# Reading a minibinder's interface with a tea plant myosin-like protein

The target is myosin-11-like from Camellia sinensis, possibly just one domain of it: MCLPYFHIFFNRVKLKKLLCFCQDAIFRVVAAILHLGNVEFTKGKEIDSSVLKDDKSKFHLQTAADLLMCDLGALEDALLKRVMITPKEVIRRSLDPVQATVSRDGLAKTIYYRLFDWLVDTINVSIGQDPNLNDIQLAGMFQF

The starting design is a 72-residue minibinder: QKDFIKFLKELKKILKERAKSNPSKAPILKEAIILIEQLIPILSKDDISDEDEDEIVDLFVEIMKLMPEIIQ

This is the structural model for those sequences.
């Protein structure tokens, strides 16, 4: 006797309960990902550097930082620069607008996969655990 | 609840602006907008039924399925 129907229904019931308690936190992360997609870059002062294109981009990045509860400066640096760690020193290289756009999309994918993994773990592995504890873990996942 | 509806409406506005500036992504962005538009009236109800909660789950799952392509 196969029980994949019960398994699917049980996971669905748990997802309903999780959304009831945590939908604000979950959708804040979704919104942050979408706001990042509207951040645009333009040439900075230096060759092969970028700055945020306009006030709309600054608004979107600030909003994303607020939604993720992370430092705006750290988020901006994560998009505009690449960090290289060598045995001797930490090297920070600027990114041109094309590279910064790739970095933005890579970060958005990382946030999405962390949210997805958190959902899977909460629904399938941690059945019956306190959703409030899982909210604290989700909020802390996006420190830069 | 009212703040969450306002939040979803703002999200829809952001997606519409992006669809105008990025024609190649417009179809996938419009799909996401449609899903959010279905979600808003359900969440605005005073009394949310079990069937409404099932629809909320379905809509959320569909939004999550679209996200990788929206990001790309």
């Amino acid at each position: 006797m196969c029980l994949p129907y019960f398994h699917i229904f049980f996971n669905r019931v748990k997802l309903k309960k999780l959304l009831c308690f945590c939908q604000d936190a979950i959708f804040r992360v979704v919104a942050a990902i979408l706001h990042l997609g509207n951040v645009e870059f333009t040439k900075g002062k230096e060759i092969d550097s970028s700055v945020l294109k306009d006030d709309k981009s600054k608004f979107h990045l600030q909003t994303a930082a607020d939604l993720l509860m992370c430092d705006l400066g750290a988020l901006e640096d994560a998009l505009l620069k690449r960090v290289m760690i060598t045995p001797k020193e930490v090297i920070r290289r600027s990114l041109d607008p094309v590279q910064a756009t790739v970095s933005r999309d890579g970060l958005a994918k990382t946030i999405y996969y962390r949210l997805f993994d958190w959902l899977v773990d909460t629904i399938n592995v941690s059945i019956g655990q306190d959703p409030n504890l899982n909210d604290i873990q989700l909020a802390g996942m996006f420190q830069f | 609840q009212k703040d969450f509806i306002k939040f979803l409406k703002e999200l829809k506005k952001i997606l519409k602006e992006r669809a105008k500036s990025n024609p190649s992504k417009a179809p996938i962005l419009k799909e996401a907008i449609i899903l959010i538009e279905q979600l808003i009236p359900i969440l605005s109800k005073d009394d949310i039924s079990d069937e409404d909660e099932d629809e909320i789950v379905d809509l959320f799952v569909e939004i999550m399925k679209l996200m990788p392509e929206i990001i790309q």

The site is largely helical. The target's F27, V30, A31 and L34 form a nonpolar surface, continued by L15, L19, Y112 and L115, with positively charged R12 and K16 at one edge. The binder meets it mainly with its first and third helices.

All structures and binding outcomes here come from computation, not from experiment. Mutations are always in the binder, and each mutant is compared with the baseline, the best design so far.

## 1. A32L

A32, on the binder's second helix, has no steady contact with the target. What does A32L do to predicted affinity?

It raises it, and A32L enters the baseline. Leucine reaches the target's L34, while the binder's I63 gains contact with the target's F27. The longer nonpolar side chain probably covers surface that alanine cannot reach.

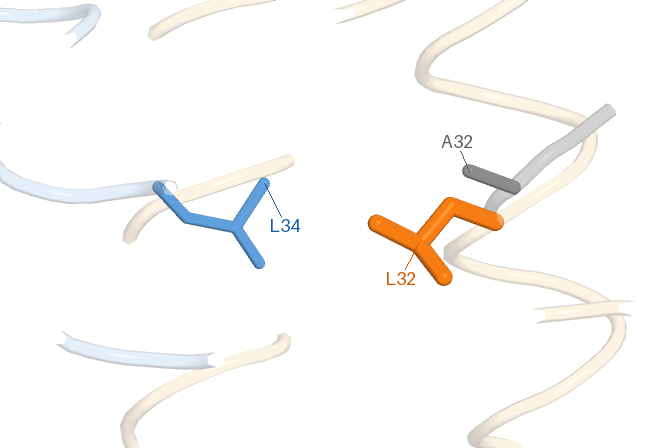
A32L beside the target's L34, with the old side chain gray, the new one orange and target residues blue. The close-ups each come from a single predicted structure, whose polar contacts are dashed; the text goes by what most predictions agree on, which may be fewer bonds.

## 2. F7V

F7, on the first helix, lies against the target's F27, R28, A31 and L67. Is F7V predicted to bind worse than the baseline?

No, it is about equivalent, and is not kept. Valine retains only L67, and the binder's F4 and I63 lose the target's F27. Despite its many neighbors, the ring at position 7 seems dispensable.

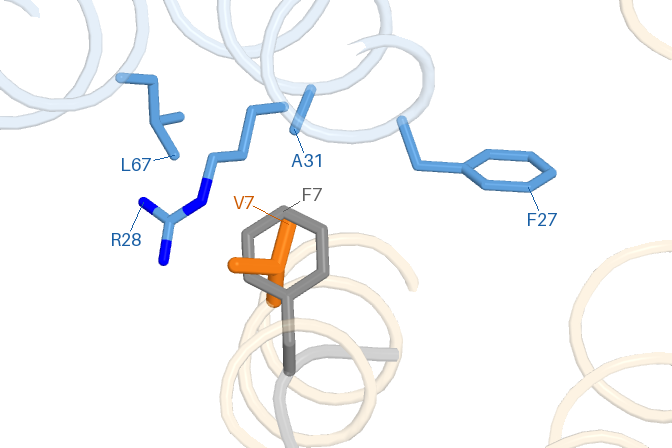
F7V with the target's F27, R28, A31 and L67.

## 3. V61P and K65I

On the third helix, V61 grazes the target's L15 and K65 has no steady partner. What affinity change is expected from V61P with K65I?

A decrease, so both are dropped. The binder shifts, with P61 meeting the target's F6 and H7, and I65 its L3. Proline lacks the backbone hydrogen a helix needs and may be responsible, though the mutations are not tested apart.

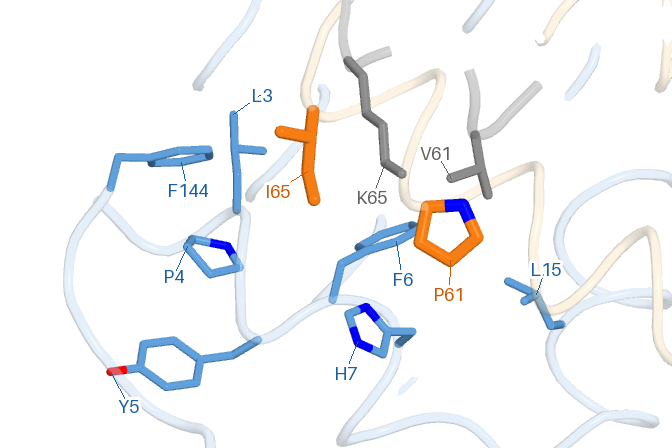
V61P and K65I with the target's L3, F6, H7 and L15.

## 4. F4L and F7I

On the first helix, F4 touches the target's Q23, D24 and F27, and F7 its F27, R28, A31 and L67. Following F4L and F7I, how does modelled binding compare with the baseline?

It is better, and both join A32L in the baseline. L4 keeps D24 and F27, I7 keeps L67, and the binder's V57 gains the target's L19. Two smaller aliphatic side chains may let the helices settle more comfortably, but neither mutation can take the credit alone.

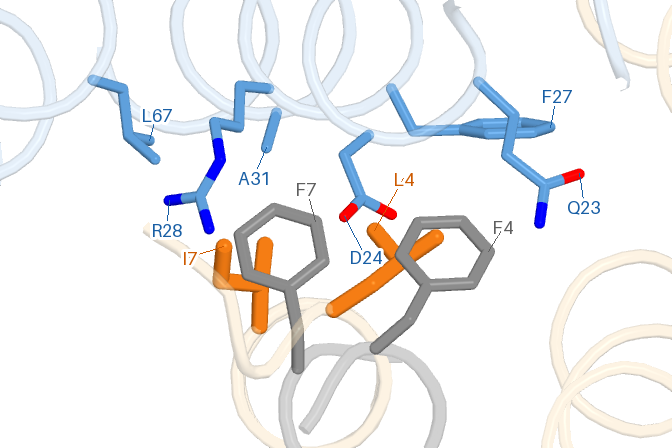
F4L and F7I with the target's Q23, D24, F27, R28, A31 and L67.

## 5. K2N

K2 sits in the binder's opening loop, without a steady target contact. What does K2N do to predicted affinity?

It leaves it essentially alone, and the baseline stands. Asparagine finds no partner either, which probably explains why losing the charge matters so little.

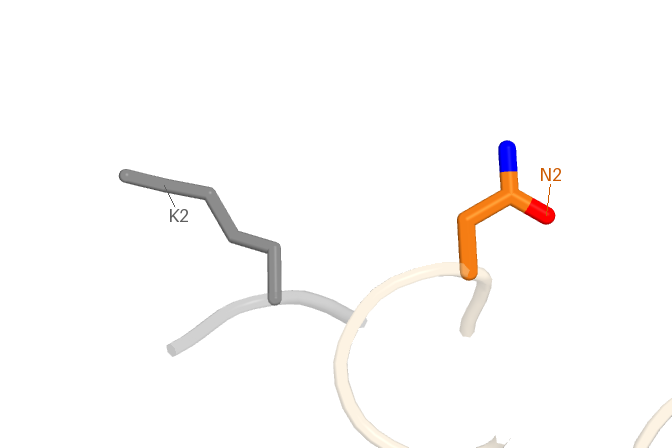
K2N, with the old binder laid onto the new pose and no target residue near enough to draw.

## 6. R18Q and V61M

R18, on the first helix, rests on the target's G37, while V61 brushes its F9 and L15. Is the R18Q, V61M mutant expected to bind worse than the baseline?

No, it is equivalent, and neither mutation is kept. Q18 hydrogen-bonds to the target's N38 and M61 settles against L15, but the binder's I71 loses the target's I33. The gains may be minor, or offset by that loss.

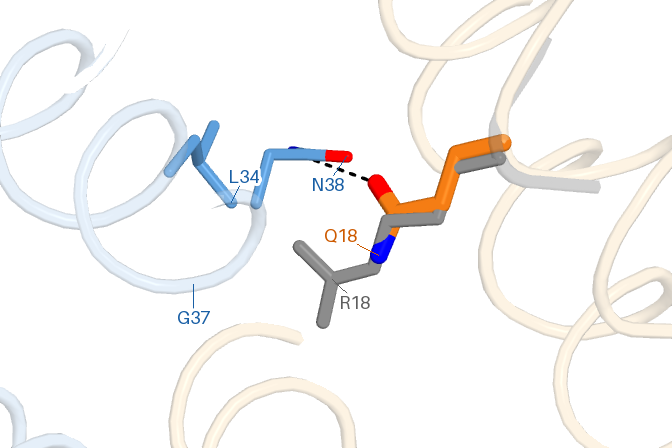
R18Q with the target's L34, G37 and N38.

## 7. E53H

E53, on the third helix, lies against the target's K16. What is the expected affinity change for E53H?

None to speak of, so E53 stays. Histidine touches both K16 and the target's C20. The negative charge here appears optional, perhaps because the binder's D54 already pairs with K16.

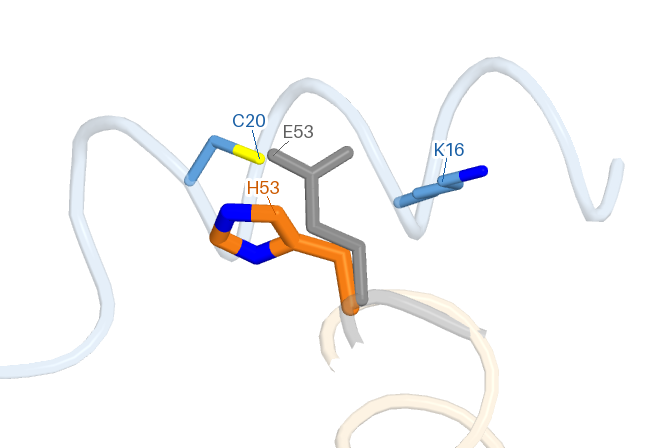
E53H with the target's K16 and C20.

## 8. Q1K

Q1, at the binder's tip, only skims the target's D24. After Q1K, how does predicted binding compare with the baseline?

It is comparable, and the mutation is left behind. Lysine could in principle pair with D24, yet it makes no steady contact. A chain end may be too mobile to hold such a pair.

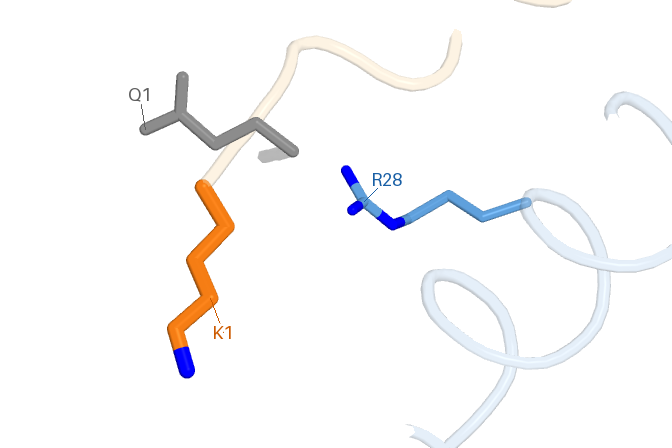
Q1K with the target's R28.

## 9. L11Y and Q72V

L11, on the first helix, sits against the target's A31 and L34, and the terminal Q72 grazes its K109. What do L11Y and Q72V do to predicted affinity?

They reduce it sharply and are discarded. Y11 adds contacts with the target's F27 and V30 and hydrogen-bonds to the backbone of F27 and A31, while V72 remains at the fringe. However, the binder's L4, I7 and I14 lose the target's D24, L67 and H60, respectively. The bulky tyrosine plausibly displaces its own helix, although it is not tested alone.

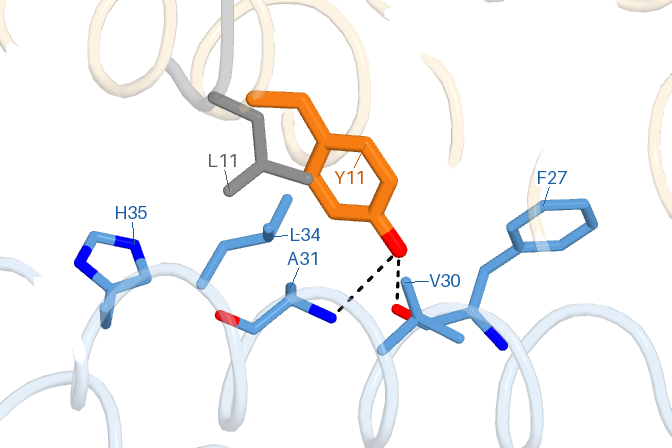
L11Y with the target's F27, V30, A31, L34 and H35.

## 10. I14H

I14, on the first helix, contacts the target's H35 and H60. Is I14H predicted to bind worse than the baseline?

No, it binds about as well, and I14 is retained. Histidine keeps H60 and trades H35 for the target's F59. This partly polar patch seems to accept a ring as readily as an aliphatic group.

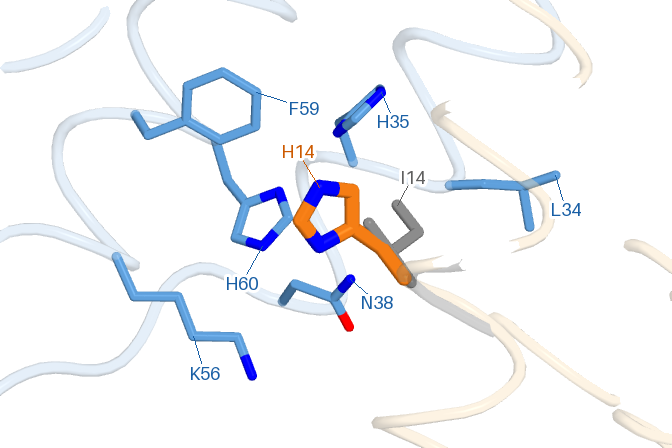
I14H with the target's H35, F59, H60 and nearby residues.

## 11. F60E and I70W

F60, on the third helix, nestles among the target's L15, L19, I26, F27 and L119, while I70 barely reaches its L34. What affinity change is expected from F60E with I70W?

A large decrease, and the baseline is unchanged. The binder repositions, E60 keeps only L19 and F27, and W70 meets the target's V30 and L34. Replacing a ring with a charge in a nonpolar pocket is the likely cost, though tryptophan's bulk may contribute.

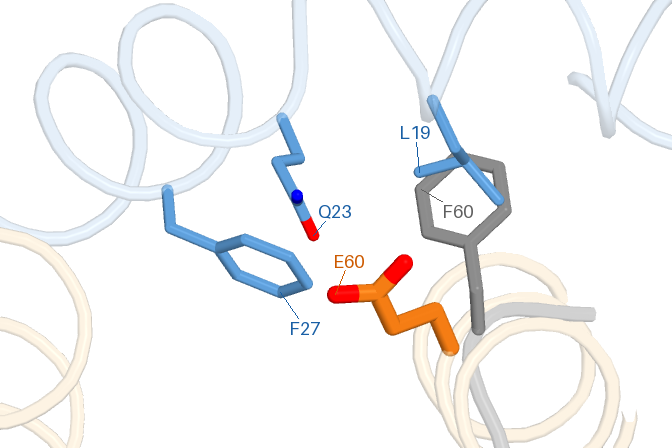
F60E with the target's L19, Q23 and F27, the old binder laid onto the new pose.

## 12. I7Y and M64I

I7 touches the target's L67. M64, on the third helix, lies against its Y112 and L115, with a backbone hydrogen bond to Y112. Following I7Y and M64I, how does modelled binding compare?

It is far worse than the baseline, so neither is kept. Y7 touches the target's T63 and L67. I64 keeps its links to Y112 but exchanges L115 for the target's F6, and the binder's I14, R18 and I71 each lose a partner. Branched isoleucine may fit less well than flexible methionine, or tyrosine may disturb the first helix; the pair cannot tell us which.

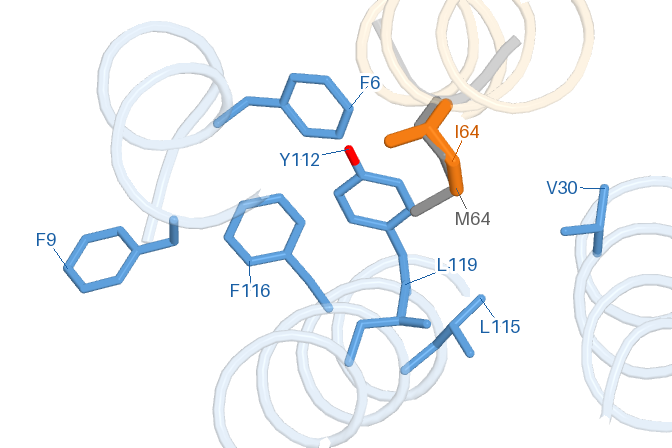
M64I with the target's F6, Y112, L115 and nearby residues.

## 13. Q72N

The binder's last residue, Q72, makes only glancing contact with the target's K109. What does Q72N do to predicted affinity?

It leaves it about the same, and Q72 stays. Asparagine hydrogen-bonds to K109, but a bond at a chain end probably offers little over bonding to water.

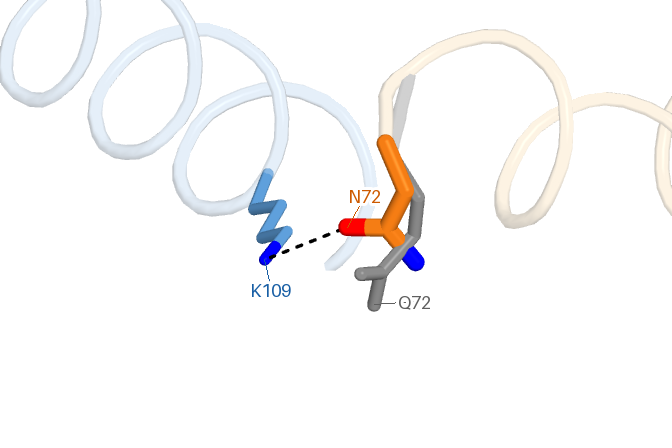
Q72N with the target's K109.

## 14. R18N and V57E

R18 rests on the target's G37, and V57, on the third helix, fits among its R12, L15, K16 and L19. Is the R18N, V57E mutant expected to bind worse than the baseline?

Yes, much worse, and it is set aside. The binder moves. N18 hydrogen-bonds to the target's N38, and E57 forms a salt bridge with R12 but loses both leucines. Since Q18 makes a similar bond in mutant 6 without evident harm, suspicion falls on V57E: the new charge pair may not repay the lost nonpolar packing.

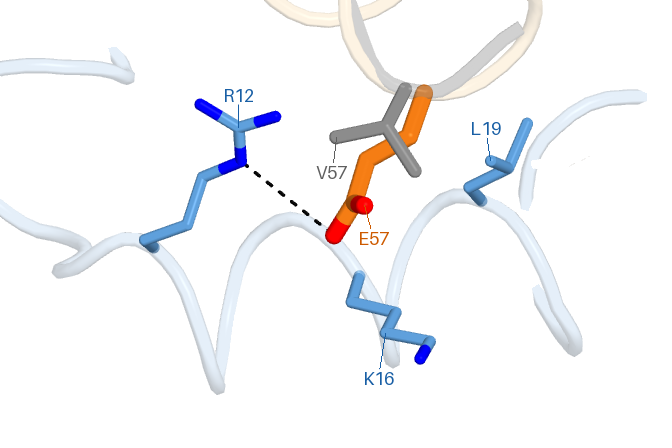
V57E with the target's R12, K16 and L19, the old binder laid onto the new pose.

## 15. Q1R and E53L

Q1 skims the target's D24, and E53 lies against its K16. What is the expected affinity change for Q1R with E53L?

A decrease, so both are dropped. R1 still only skims D24, L53 touches K16 and the target's C20, and the binder's I14 loses the target's H35. Histidine at 53 makes the same contacts without a penalty, so the contacts offer no clear explanation.

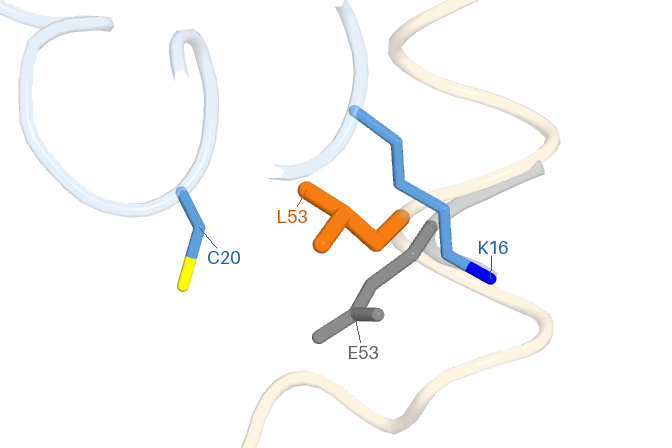
E53L with the target's K16 and C20.

## 16. Q1D

Q1 lies just within reach of the target's acidic D24. With Q1D, how does predicted binding compare with the baseline?

It is comparable, and the baseline holds. Aspartate brushes the target's Q23 instead, and the binder's L4 loses D24. The tip can probably avoid a like charge at little cost.

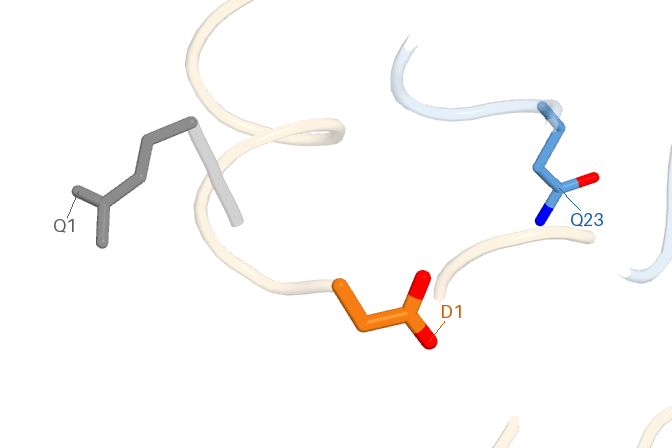
Q1D with the target's Q23, the old binder laid onto the new pose.

## 17. Q1N

Q1N shortens the side chain that grazes the target's D24 while keeping its amide. What does this do to predicted affinity?

Very little, and it is not adopted. Asparagine lightly touches the target's Q23 and D24. With lysine and aspartate also tolerated, position 1 appears to contribute little.

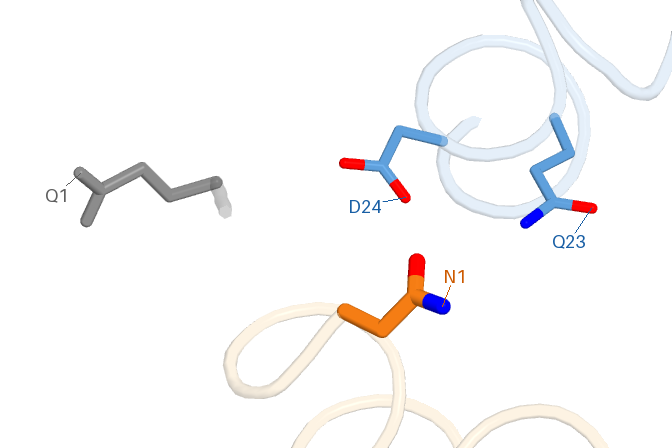
Q1N with the target's Q23 and D24, the old binder laid onto the new pose.

## 18. D58E and I71F

On the third helix, D58 forms a salt bridge with the target's R12, and I71 contacts its I33, A108, K109 and Y112. Is the D58E, I71F mutant predicted to bind worse than the baseline?

No, it is equivalent, and neither mutation is carried forward. E58 preserves the bridge, while F71 trades Y112 for the target's D105. Although some contacts elsewhere change, each replacement keeps its position's basic chemistry, which may be enough.

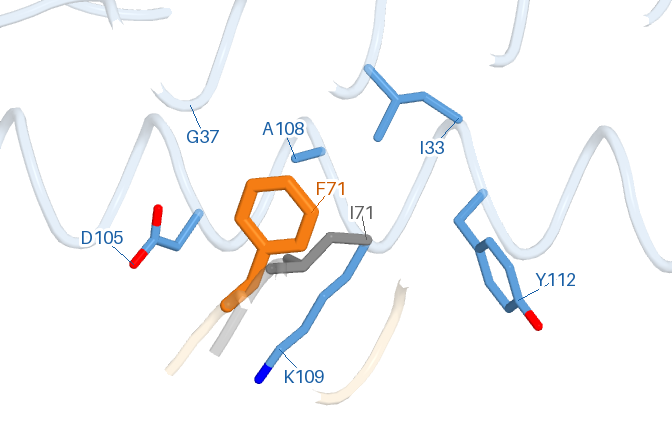
I71F with the target's I33, D105, A108, K109 and Y112.

## 19. I71Y

I71 sits among the target's I33, A108, K109 and Y112. What is the expected affinity change for I71Y?

None of note, so I71 remains. Tyrosine hydrogen-bonds to the backbone of the target's I33 and G37 and reaches its D105, but gives up Y112. The binder's R18 also comes near the target's like-charged R104. These gains and losses may cancel.

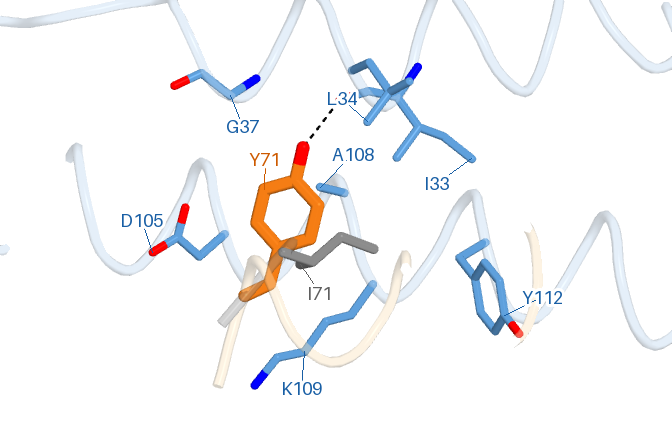
I71Y with the target's I33, G37, D105, A108, K109 and Y112.

## What this target wants

The best design is mutant 4, carrying F4L, F7I and A32L: QKDLIKILKELKKILKERAKSNPSKAPILKELIILIEQLIPILSKDDISDEDEDEIVDLFVEIMKLMPEIIQ

It is predicted to bind far better than the starting design, and its interface is modelled with confidence.

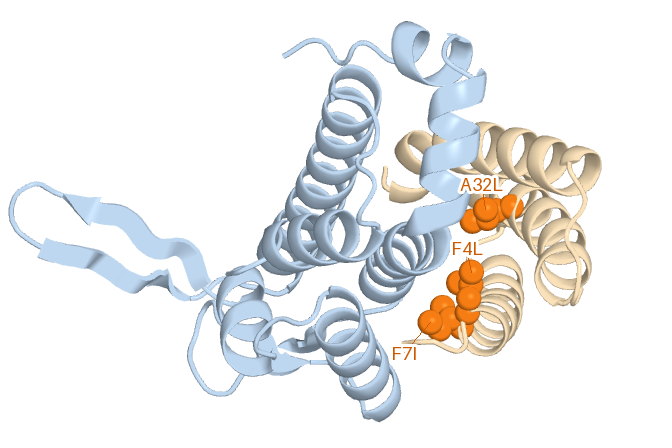
The final complex, target pale blue and binder pale orange, with side chains that differ from the start as orange spheres.

The predictions favor a nonpolar core of well-fitted side chains. On the binder's first helix, that means aliphatic residues at 4, 7 and 11, facing the target's F27, L67, A31 and L34. Leucine at binder position 32 adds cover over the target's L34. On the third helix, the favored design keeps V57 and F60 against the target's L15 and L19, and M64, M67, P68 and I71 around its Y112. Acidic residues at binder positions 50, 54 and 58 complement the target's R12 and K16.

The binder's chain ends tolerate several polar residues, and positions 14 and 71 accept rings, all without predicted gain. The predictions argue against glutamate at 57 or 60, tyrosine at 11, proline at 61, and the pairs I7Y with M64I and Q1R with E53L, though every one of these warnings comes from a double mutant. Added hydrogen bonds and salt bridges bring no computed advantage here, and are best not bought at the expense of nonpolar fit.